# Tuning a nanobody against an actinomycete oxidoreductase

The target is a pyridine nucleotide-disulfide oxidoreductase from Actinomycetes, possibly a single domain of it.

Target sequence: MMIDEALVRELLEAPRDDTALILLEGRAQVVERAALDSDRYRGAAVVLSRGDLVDRLGTPTPSPEDLTRLAATLRDTVAKLGA

Starting nanobody: QVQLVESGGGLVQAGGSLRLSCAASGRIPYYYALGWYRQAPGKQRELVAAITNGGATEYGDFVKGRFTISRGNAKNTVYLQMNSLSVEDTAVYYCAAVKVLDILLGDGANSPSTYWGQGTQVTVSS

Folding the sequences together gives this model.
């Protein structure tokens, strides 16, 4: 399971603020809020929403350097969450 | 709007068990976890356990398998089963609603987005 720049960009480019970055079975993915209620995502850890990410960054369009740093930070910290 | 009410604290002998409960009310966003932090006198609040909306769990390193967090049927209640208690577990235990990312970053106790209960005292005697 790896969070990389492409996945973080996918979250930022999602059309809705309630789109989520989740962890499930050691894998990270971007999932629509409505889909999270299905059995497919039972046990998922919702890490953050697009809206929360944009609020933390202060912009929906971070620099490439900020995106790289964010992806690395998320990847390193996510190993602590047991799921 | 969010309210958290703890119960179940008290005095217990070392080696004993307690079960803490927390009832949450109000709207809690889906990217929050419910859980427990503790604070002993002169110490910082530290994560004990958290459980996400989807059921994923996280524990503080000191727990070492002794505590188990779970959700009630209605998902607005969380429980902390604490076994094999020692004097070092003596603290005020706070129910909390915390952004999952803040837990991952180690910022949950200091984040302005965290909601706190009033706390319940757990005292472990030798």
């Amino acid at each position: 399971m790896m969070i990389d720049e492409a996945l973080v960009r996918e979250l930022l480019e999602a059309p809705r603020d309630d789109t989520a970055l989740i962890l499930l079975e050691g894998r990270a993915q971007v999932v629509e809020r409505a889909a999270l209620d299905s059995d497919r995502y039972r046990g998922a850890a919702v890490v953050l929403s697009r809206g929360d990410l944009v609020d933390r960054l202060g912009t929906p369009t971070p620099s490439p350097e900020d995106l790289t740093r964010l992806a690395a930070t998320l990847r390193d910290t996510v190993a602590k969450l047991g799921a | 709007q969010v309210q958290l009410v703890e119960s179940g604290g008290g005095l217990v002998q070392a080696g004993g068990s307690l079960r803490l409960s927390c009832a949450a009310s109000g709207r809690i966003p889906y990217y929050y976890a419910l859980g427990w932090y503790r604070q002993a006198p002169g110490k910082q609040r530290e994560l004990v356990a958290a459980i996400t909306n989807g059921g994923a769990t996280e524990y503080g390193d000191f727990v070492k398998g002794r505590f188990t967090i779970s959700r009630g049927n209605a998902k607005n209640t969380v429980y902390l089963q604490m076994n094999s208690l020692s004097v070092e577990d003596t603290a005020v235990y706070y129910c909390a609603a915390v952004k999952v990312l803040d837990i991952l970053l180690g910022d949950g106790a200091n984040s302005p987005s965290t909601y706190w209960g009033q706390g319940t005292q757990v005292t472990v005697s030798s």

The site combines strand residues, including the target's Val46, Val47 and Leu48, with helices bearing charged Asp52 and Arg56. To begin with, the nanobody meets it mainly through its CDR1 and CDR3 loops.

Every structure and binding outcome here is computed, and none comes from an experiment. Each step mutates the running best and is compared with it, and only improvements are carried forward.

## Step 1: G54T

Q: What happens when Gly54 in CDR2 becomes threonine?

A: G54T is predicted to impair binding. The glycine only grazes the target's Gly43 and Ala44. Threonine's branching may be awkward here, but the variant cannot be placed reliably, so the cause is uncertain.

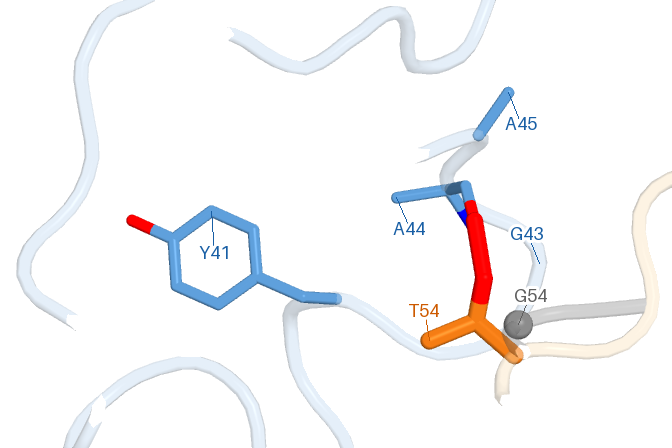
G54T near target Gly43 and Ala44, with the old residue gray, the new one orange and target residues blue. Throughout, dashed lines are the polar contacts of just the one model drawn; only those that persist from model to model count as bonds in the text.

## Step 2: L101Q and L105E

Q: How do polar replacements for two CDR3 leucines fare?

A: L101Q with L105E comes out behind in the prediction. The binder's Leu101 rests on target Leu48 and Arg56, while its Leu105 skims target Arg56, Thr73 and Thr77. Lost hydrophobic packing is plausible, but the new pose is uncertain and neither mutation can be singled out.

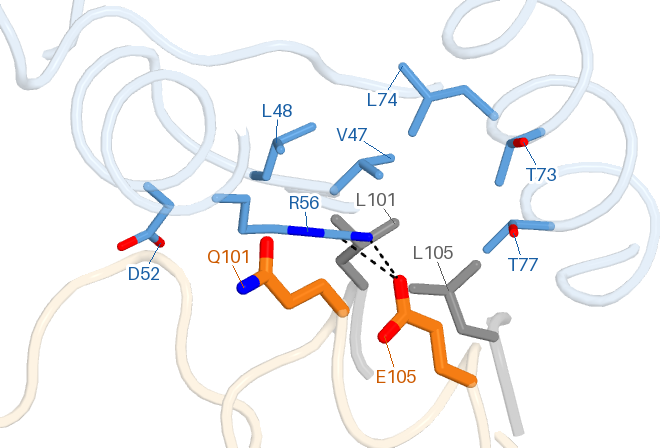
L101Q and L105E with target Leu48, Arg56, Thr73 and Thr77.

## Step 3: Y30F and A56L

Q: What comes of removing a hydroxyl in CDR1 while enlarging a CDR2 side chain?

A: With Y30F and A56L, predicted affinity increases, and both join the running best. Binder Phe30 gives up tyrosine's hydrogen bond to the target's Asp18 backbone but still lies against target Asp18, Ala20, Arg33, Leu36 and Val46. Binder Leu56 reaches target Ala45 and Leu81, where alanine met Ala83, and binder Leu105 settles against target Arg56. Better hydrophobic contact may explain the gain, though the credit belongs to the pair.

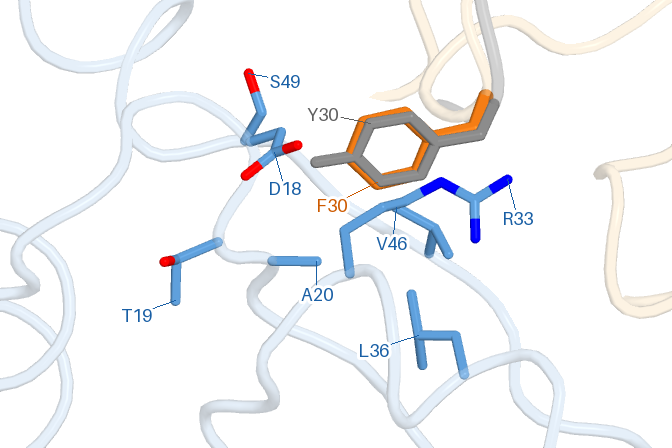
Y30F among target Asp18, Ala20, Arg33, Leu36 and Val46.

## Step 4: V100N

Q: What does asparagine do in place of CDR3's Val100?

A: V100N is predicted to be severely damaging. Valine sits against the target's Val47, and no dependable pose emerges with asparagine. A polar amide probably makes a poor partner for this hydrophobic strand residue.

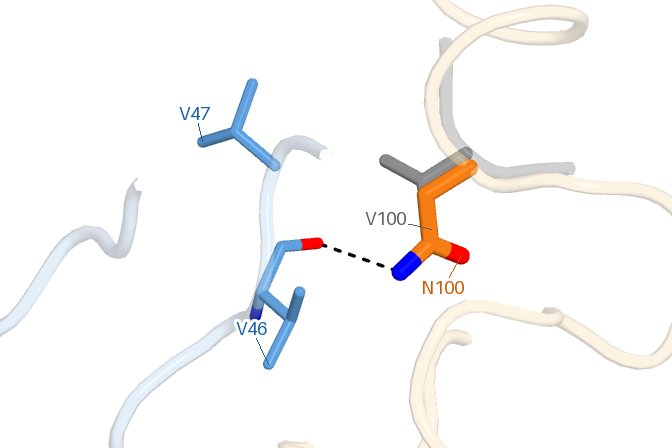
V100N beside target Val46 and Val47.

## Step 5: Y31L

Q: How does leucine compare with Tyr31 in CDR1?

A: The Y31L variant is expected to be a weaker binder. Tyrosine leans on the target's Ser49 and Asp52. Leucine's placement is unresolved, but a pure hydrocarbon may suit these polar neighbours less well.

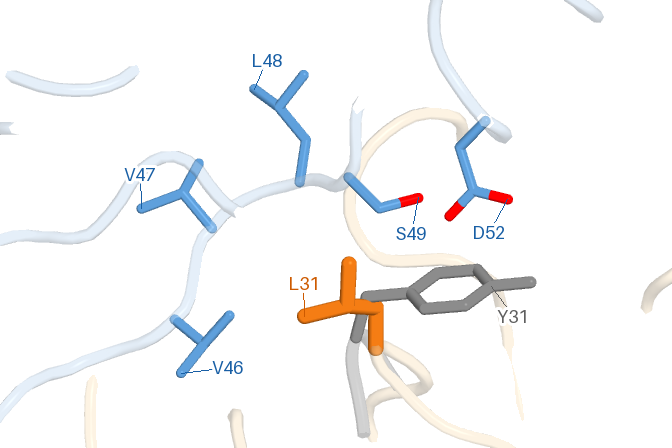
Y31L near target Ser49 and Asp52.

## Step 6: L104V

Q: What follows from shortening CDR3's Leu104 to valine?

A: L104V lowers predicted affinity. In the running best, leucine touches Thr77 on a target helix. Valine may lack the reach, although the modelled complex is too uncertain to confirm that.

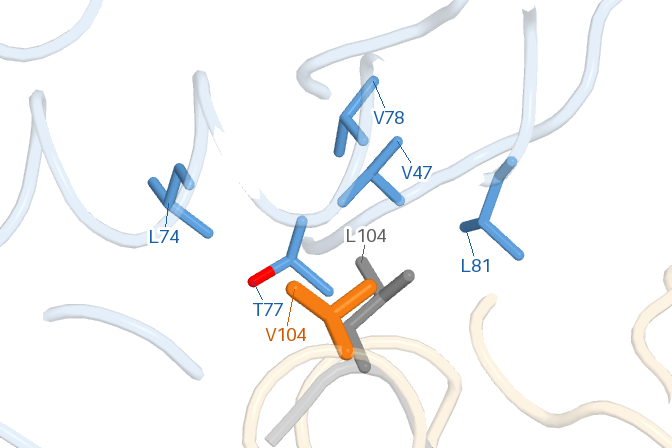
L104V with target Thr77, Val78 and Leu81.

## Step 7: L101G

Q: What if the binder's Leu101 becomes glycine?

A: The prediction puts L101G behind, with no trustworthy pose. Glycine removes the side chain that lies against target Leu48 and Arg56, and it may also loosen the loop.

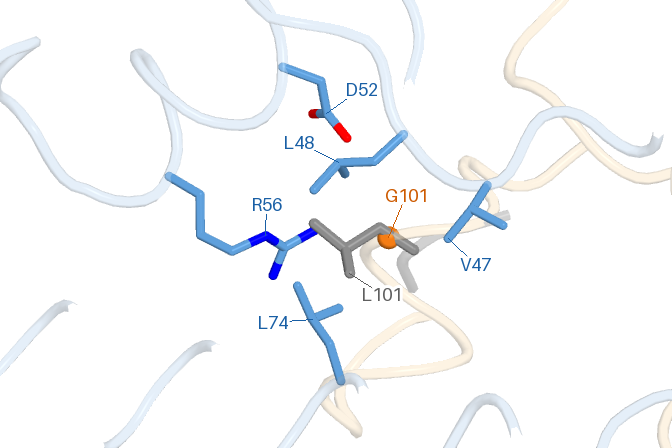
L101G next to target Leu48 and Arg56.

## Step 8: G54M

Q: How does methionine fare at binder position 54?

A: G54M is predicted to be tolerated, with no clear gain, so glycine stays. Where glycine brushes target Gly43, Ala44 and Ala45, methionine contacts Tyr41 and Ala44 and forms a backbone hydrogen bond with Gly43.

Elsewhere, binder Val100 and Leu101 pick up target Val46 and Leu74, respectively. However, target Arg56 loses its contact with binder Leu105 and has the like-charged binder Lys99 nearby. These changes may cancel out.

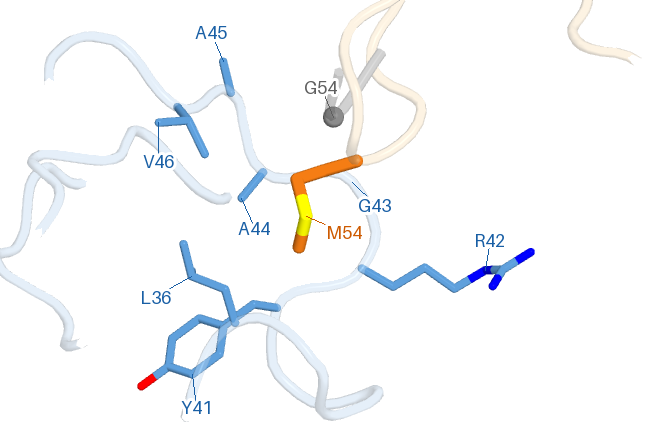
G54M with target Tyr41, Gly43 and Ala44.

## Step 9: F30S

Q: What is the effect of serine in place of binder Phe30?

A: F30S is predicted to weaken binding. The ring spans target Asp18, Ala20, Arg33, Leu36 and Val46. Serine is probably too small to cover that patch, though the variant's position on the target is unclear.

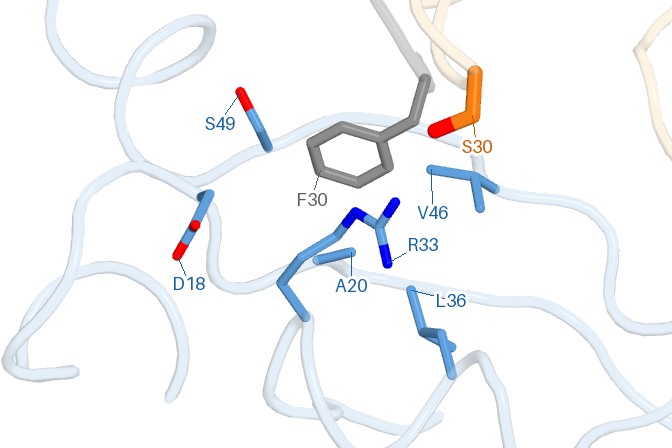
F30S among target Asp18, Arg33, Leu36 and Val46.

## Step 10: L101P

Q: What does proline do at binder position 101?

A: Predicted affinity decreases sharply with L101P, and no convincing complex emerges. Proline would likely sacrifice leucine's contacts with target Leu48 and Arg56. It also restricts the backbone and lacks an amide hydrogen, both possible liabilities beside a target strand.

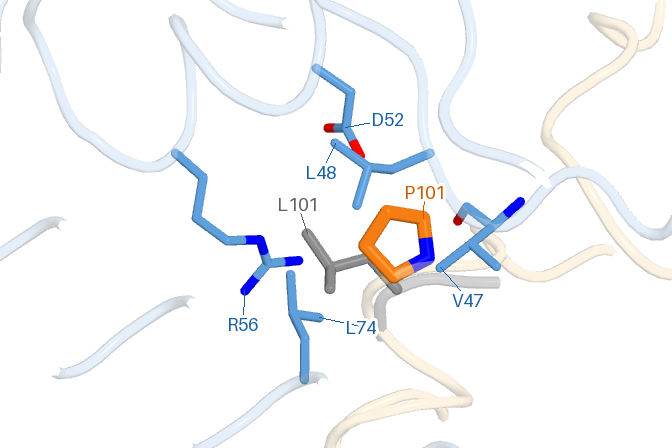
L101P laid onto the earlier design's pose, near target Val47, Leu48 and Arg56.

## Step 11: L105H

Q: How does histidine compare with CDR3's Leu105?

A: L105H comes out behind in the prediction. Leucine lies against target Arg56 and Thr73. A rigid, more polar ring may fit there less well, but there is no reliable pose to check.

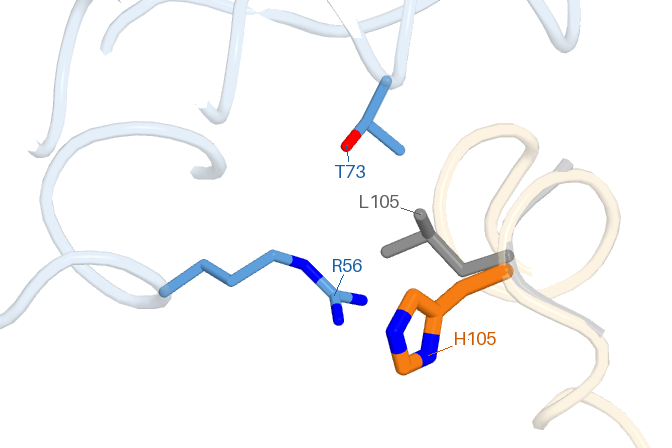
L105H laid onto the earlier design's pose, beside target Arg56 and Thr73.

## Step 12: E58A

Q: What happens when CDR2's Glu58 is trimmed to alanine?

A: E58A is predicted to be advantageous and enters the running best. Glutamate presses against the target's Leu81, whereas alanine hardly reaches it, and binder Leu101 gains contact with target Asp52. The benefit may come from removing a charge beside a hydrophobic residue, since shielding a carboxylate from water is costly.

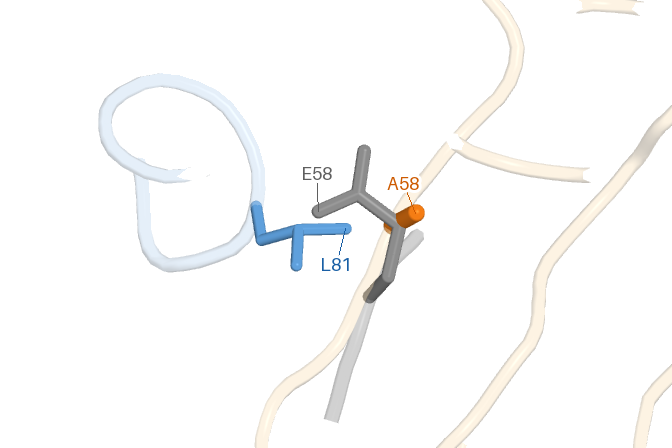
E58A beside target Leu81.

## Step 13: G54E and L105F

Q: What do a glutamate in CDR2 and a phenylalanine in CDR3 do together?

A: G54E with L105F is predicted to impair binding. Unlike the lightly touching glycine, binder Glu54 sits against target Ala44 and Ala45 and hydrogen bonds to the Val46 backbone. Binder Phe105 keeps leucine's contact with target Arg56 and adds Leu70, Thr73 and Leu74. These added contacts do not explain the decline, and either mutation could be responsible.

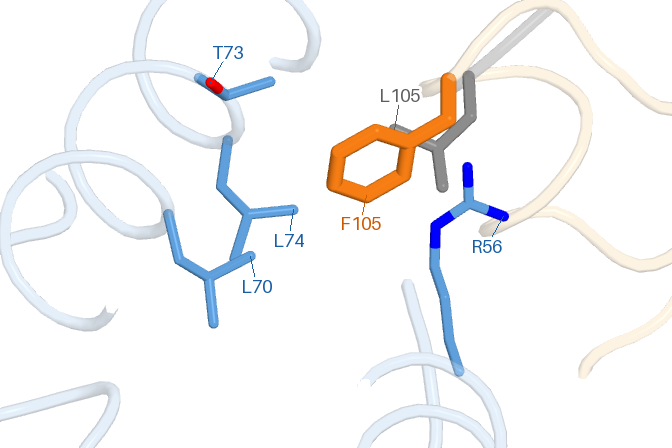
L105F with target Arg56, Leu70, Thr73 and Leu74.

## Step 14: Y31N

Q: How does asparagine fare in place of binder Tyr31?

A: Y31N is predicted to improve binding greatly, giving a new running best. Tyrosine simply rests against target Asp52, while asparagine hydrogen bonds to it. Binder Leu101 also gains a backbone hydrogen bond with target Val47.

A compact polar residue may let the loops seat better. That apparently outweighs binder Phe30 losing target Ala20 and binder Arg27 approaching the like-charged target Arg33.

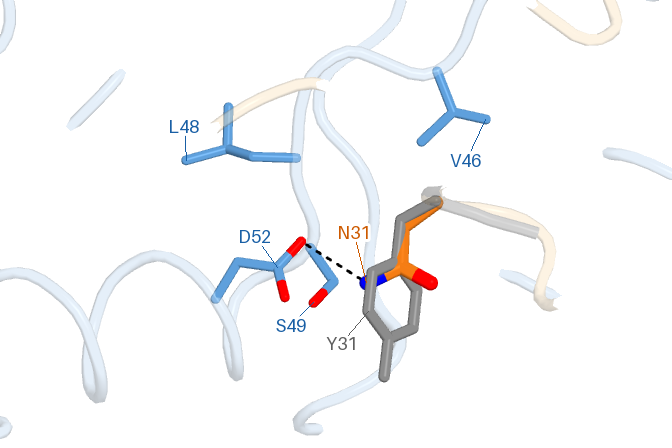
Y31N near target Ser49 and Asp52.

## Step 15: D102E and L105K

Q: What results from a longer acid and a new lysine in CDR3?

A: D102E with L105K is expected to give a much weaker binder. Binder Asp102 forms a salt bridge with target Arg56, but Glu102 finds no lasting partner. Binder Lys105 loses leucine's contacts with target Leu70 and Thr73 and brings a positive charge against Arg56.

Also lost are binder Asp107's salt bridge to that arginine, binder Lys99's packing against target Asp52, and the backbone bond to target Val47. Disrupted charge pairing is a likely cause, though each mutation's share is unknown.

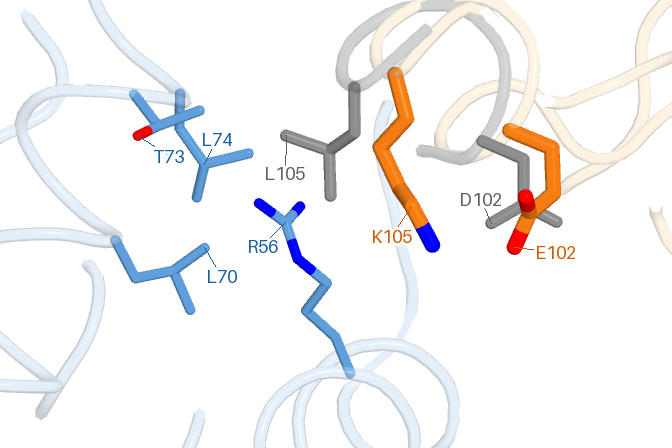
D102E and L105K around target Arg56, Leu70 and Thr73.

## Step 16: D107I

Q: What if CDR3's Asp107 becomes isoleucine?

A: D107I leaves predicted affinity about the same and is not kept. Aspartate's salt bridge with target Arg56 gives way to a glancing touch. That bridge seems dispensable, perhaps because binder Asp102 already pairs with the arginine.

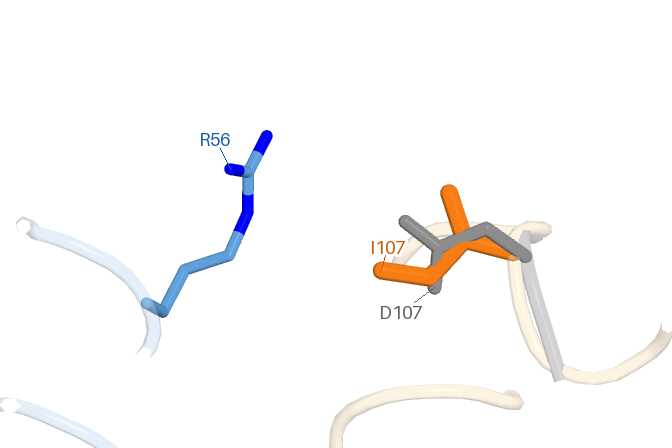
D107I beside target Arg56.

## Step 17: L105Y

Q: What does tyrosine do at binder position 105?

A: L105Y is predicted to be damaging. Tyrosine retains leucine's contacts with target Arg56 and Thr73 but loses Leu70, and binder Leu101's backbone bond to target Val47 disappears. The larger ring may nudge CDR3 out of place.

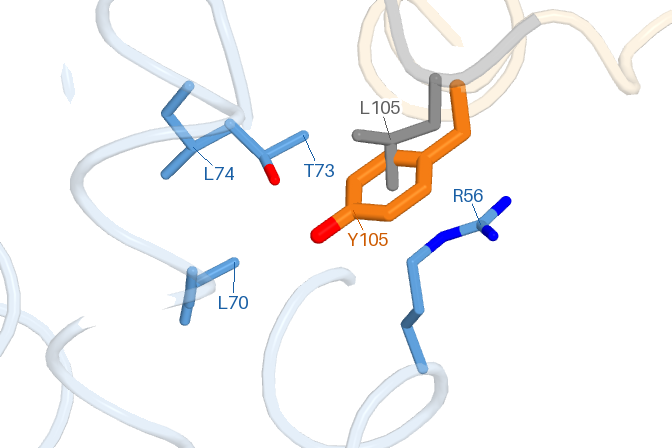
L105Y with target Arg56, Leu70 and Thr73.

## Step 18: F30E

Q: How does glutamate compare with binder Phe30?

A: Predicted affinity decreases with F30E. Glutamate forms a salt bridge with target Arg33 and still meets Val46, but loses the ring's contacts with Asp18 and Leu36. Binder Leu104 gains contact with target Leu74 and a backbone hydrogen bond to Thr77, while the backbone bond to target Val47 goes. Broad packing appears to be worth more here than a charge pair.

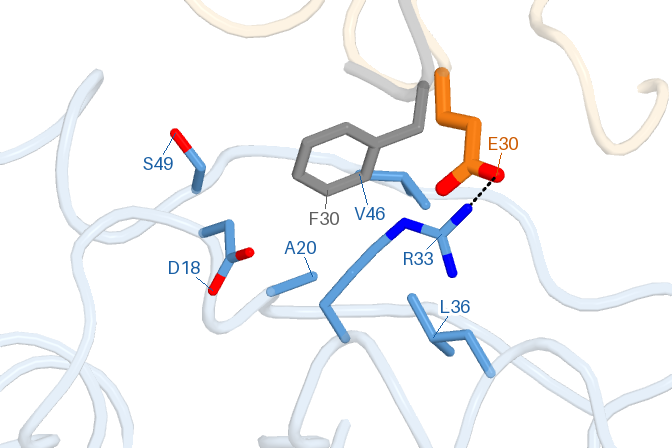
F30E among target Asp18, Arg33, Leu36 and Val46.

## Step 19: F30W and N31R

Q: What happens when two neighbouring CDR1 residues both grow?

A: F30W with N31R comes out far behind in the prediction. Binder Trp30 adds target Ala20 and Ser49 but loses Leu36, and binder Arg31 replaces asparagine's hydrogen bond to target Asp52 with a salt bridge. Binder Leu104 and Asp107 gain packing against target Leu74 and Arg56, respectively, and binder Arg27 leaves target Arg33.

These mostly attractive changes do not account for the drop. Excess bulk is possible, but neither mutation is tested alone.

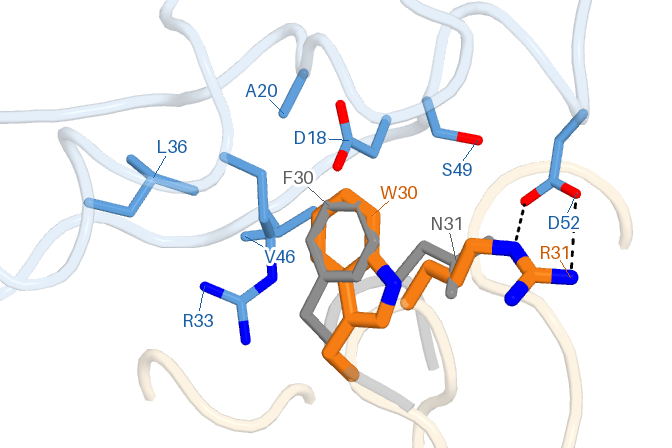
F30W and N31R with target Ala20, Leu36, Ser49 and Asp52.

## The final design: Y30F, Y31N, A56L and E58A

The overall best is the design from step 14. It is expected to bind far more strongly than the start, and its interface is modelled with confidence.

Final sequence: QVQLVESGGGLVQAGGSLRLSCAASGRIPFNYALGWYRQAPGKQRELVAAITNGGLTAYGDFVKGRFTISRGNAKNTVYLQMNSLSVEDTAVYYCAAVKVLDILLGDGANSPSTYWGQGTQVTVSS

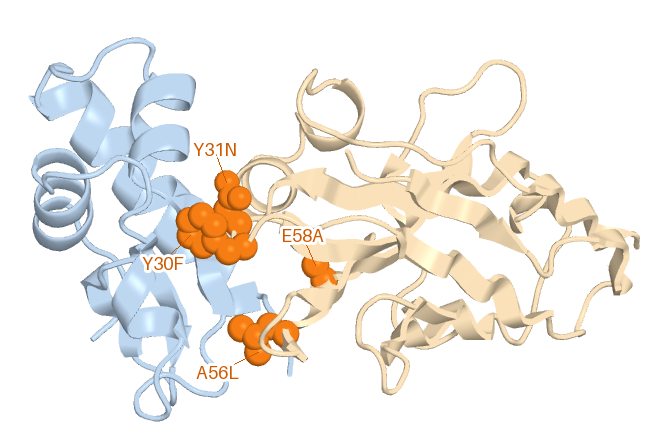
The final complex, with the target pale blue, the binder pale orange and the Y30F, Y31N, A56L and E58A side chains as orange spheres.

## What this target wants from a binder

The predictions favor an aliphatic core in CDR3. Binder Val100 and Leu101 cover target Val47 and Leu48, with a backbone hydrogen bond to Val47, while binder Leu104 and Leu105 lie against the helical surface. Complementary charges flank this core: binder Lys99 pairs with target Asp52, and binder Asp102 with target Arg56. The additional bridge from binder Asp107 looks optional.

In CDR1, they favor phenylalanine at position 30, over target Leu36 and Val46, and asparagine at 31 as a compact hydrogen-bond partner for target Asp52. In CDR2, the preferred design presents Leu56 and a small, uncharged Ala58 to target Leu81, though the leucine's benefit is seen only alongside Y30F. Binder position 54 accepts glycine or methionine.

The predictions argue against shortening the CDR3 core side chains or making them polar, and especially against asparagine at 100 or proline at 101. Designs with rings or charges at 105 also fall behind, as does the one with a bulkier pair at 30 and 31. Extra contacts or a new salt bridge do not by themselves ensure higher predicted affinity.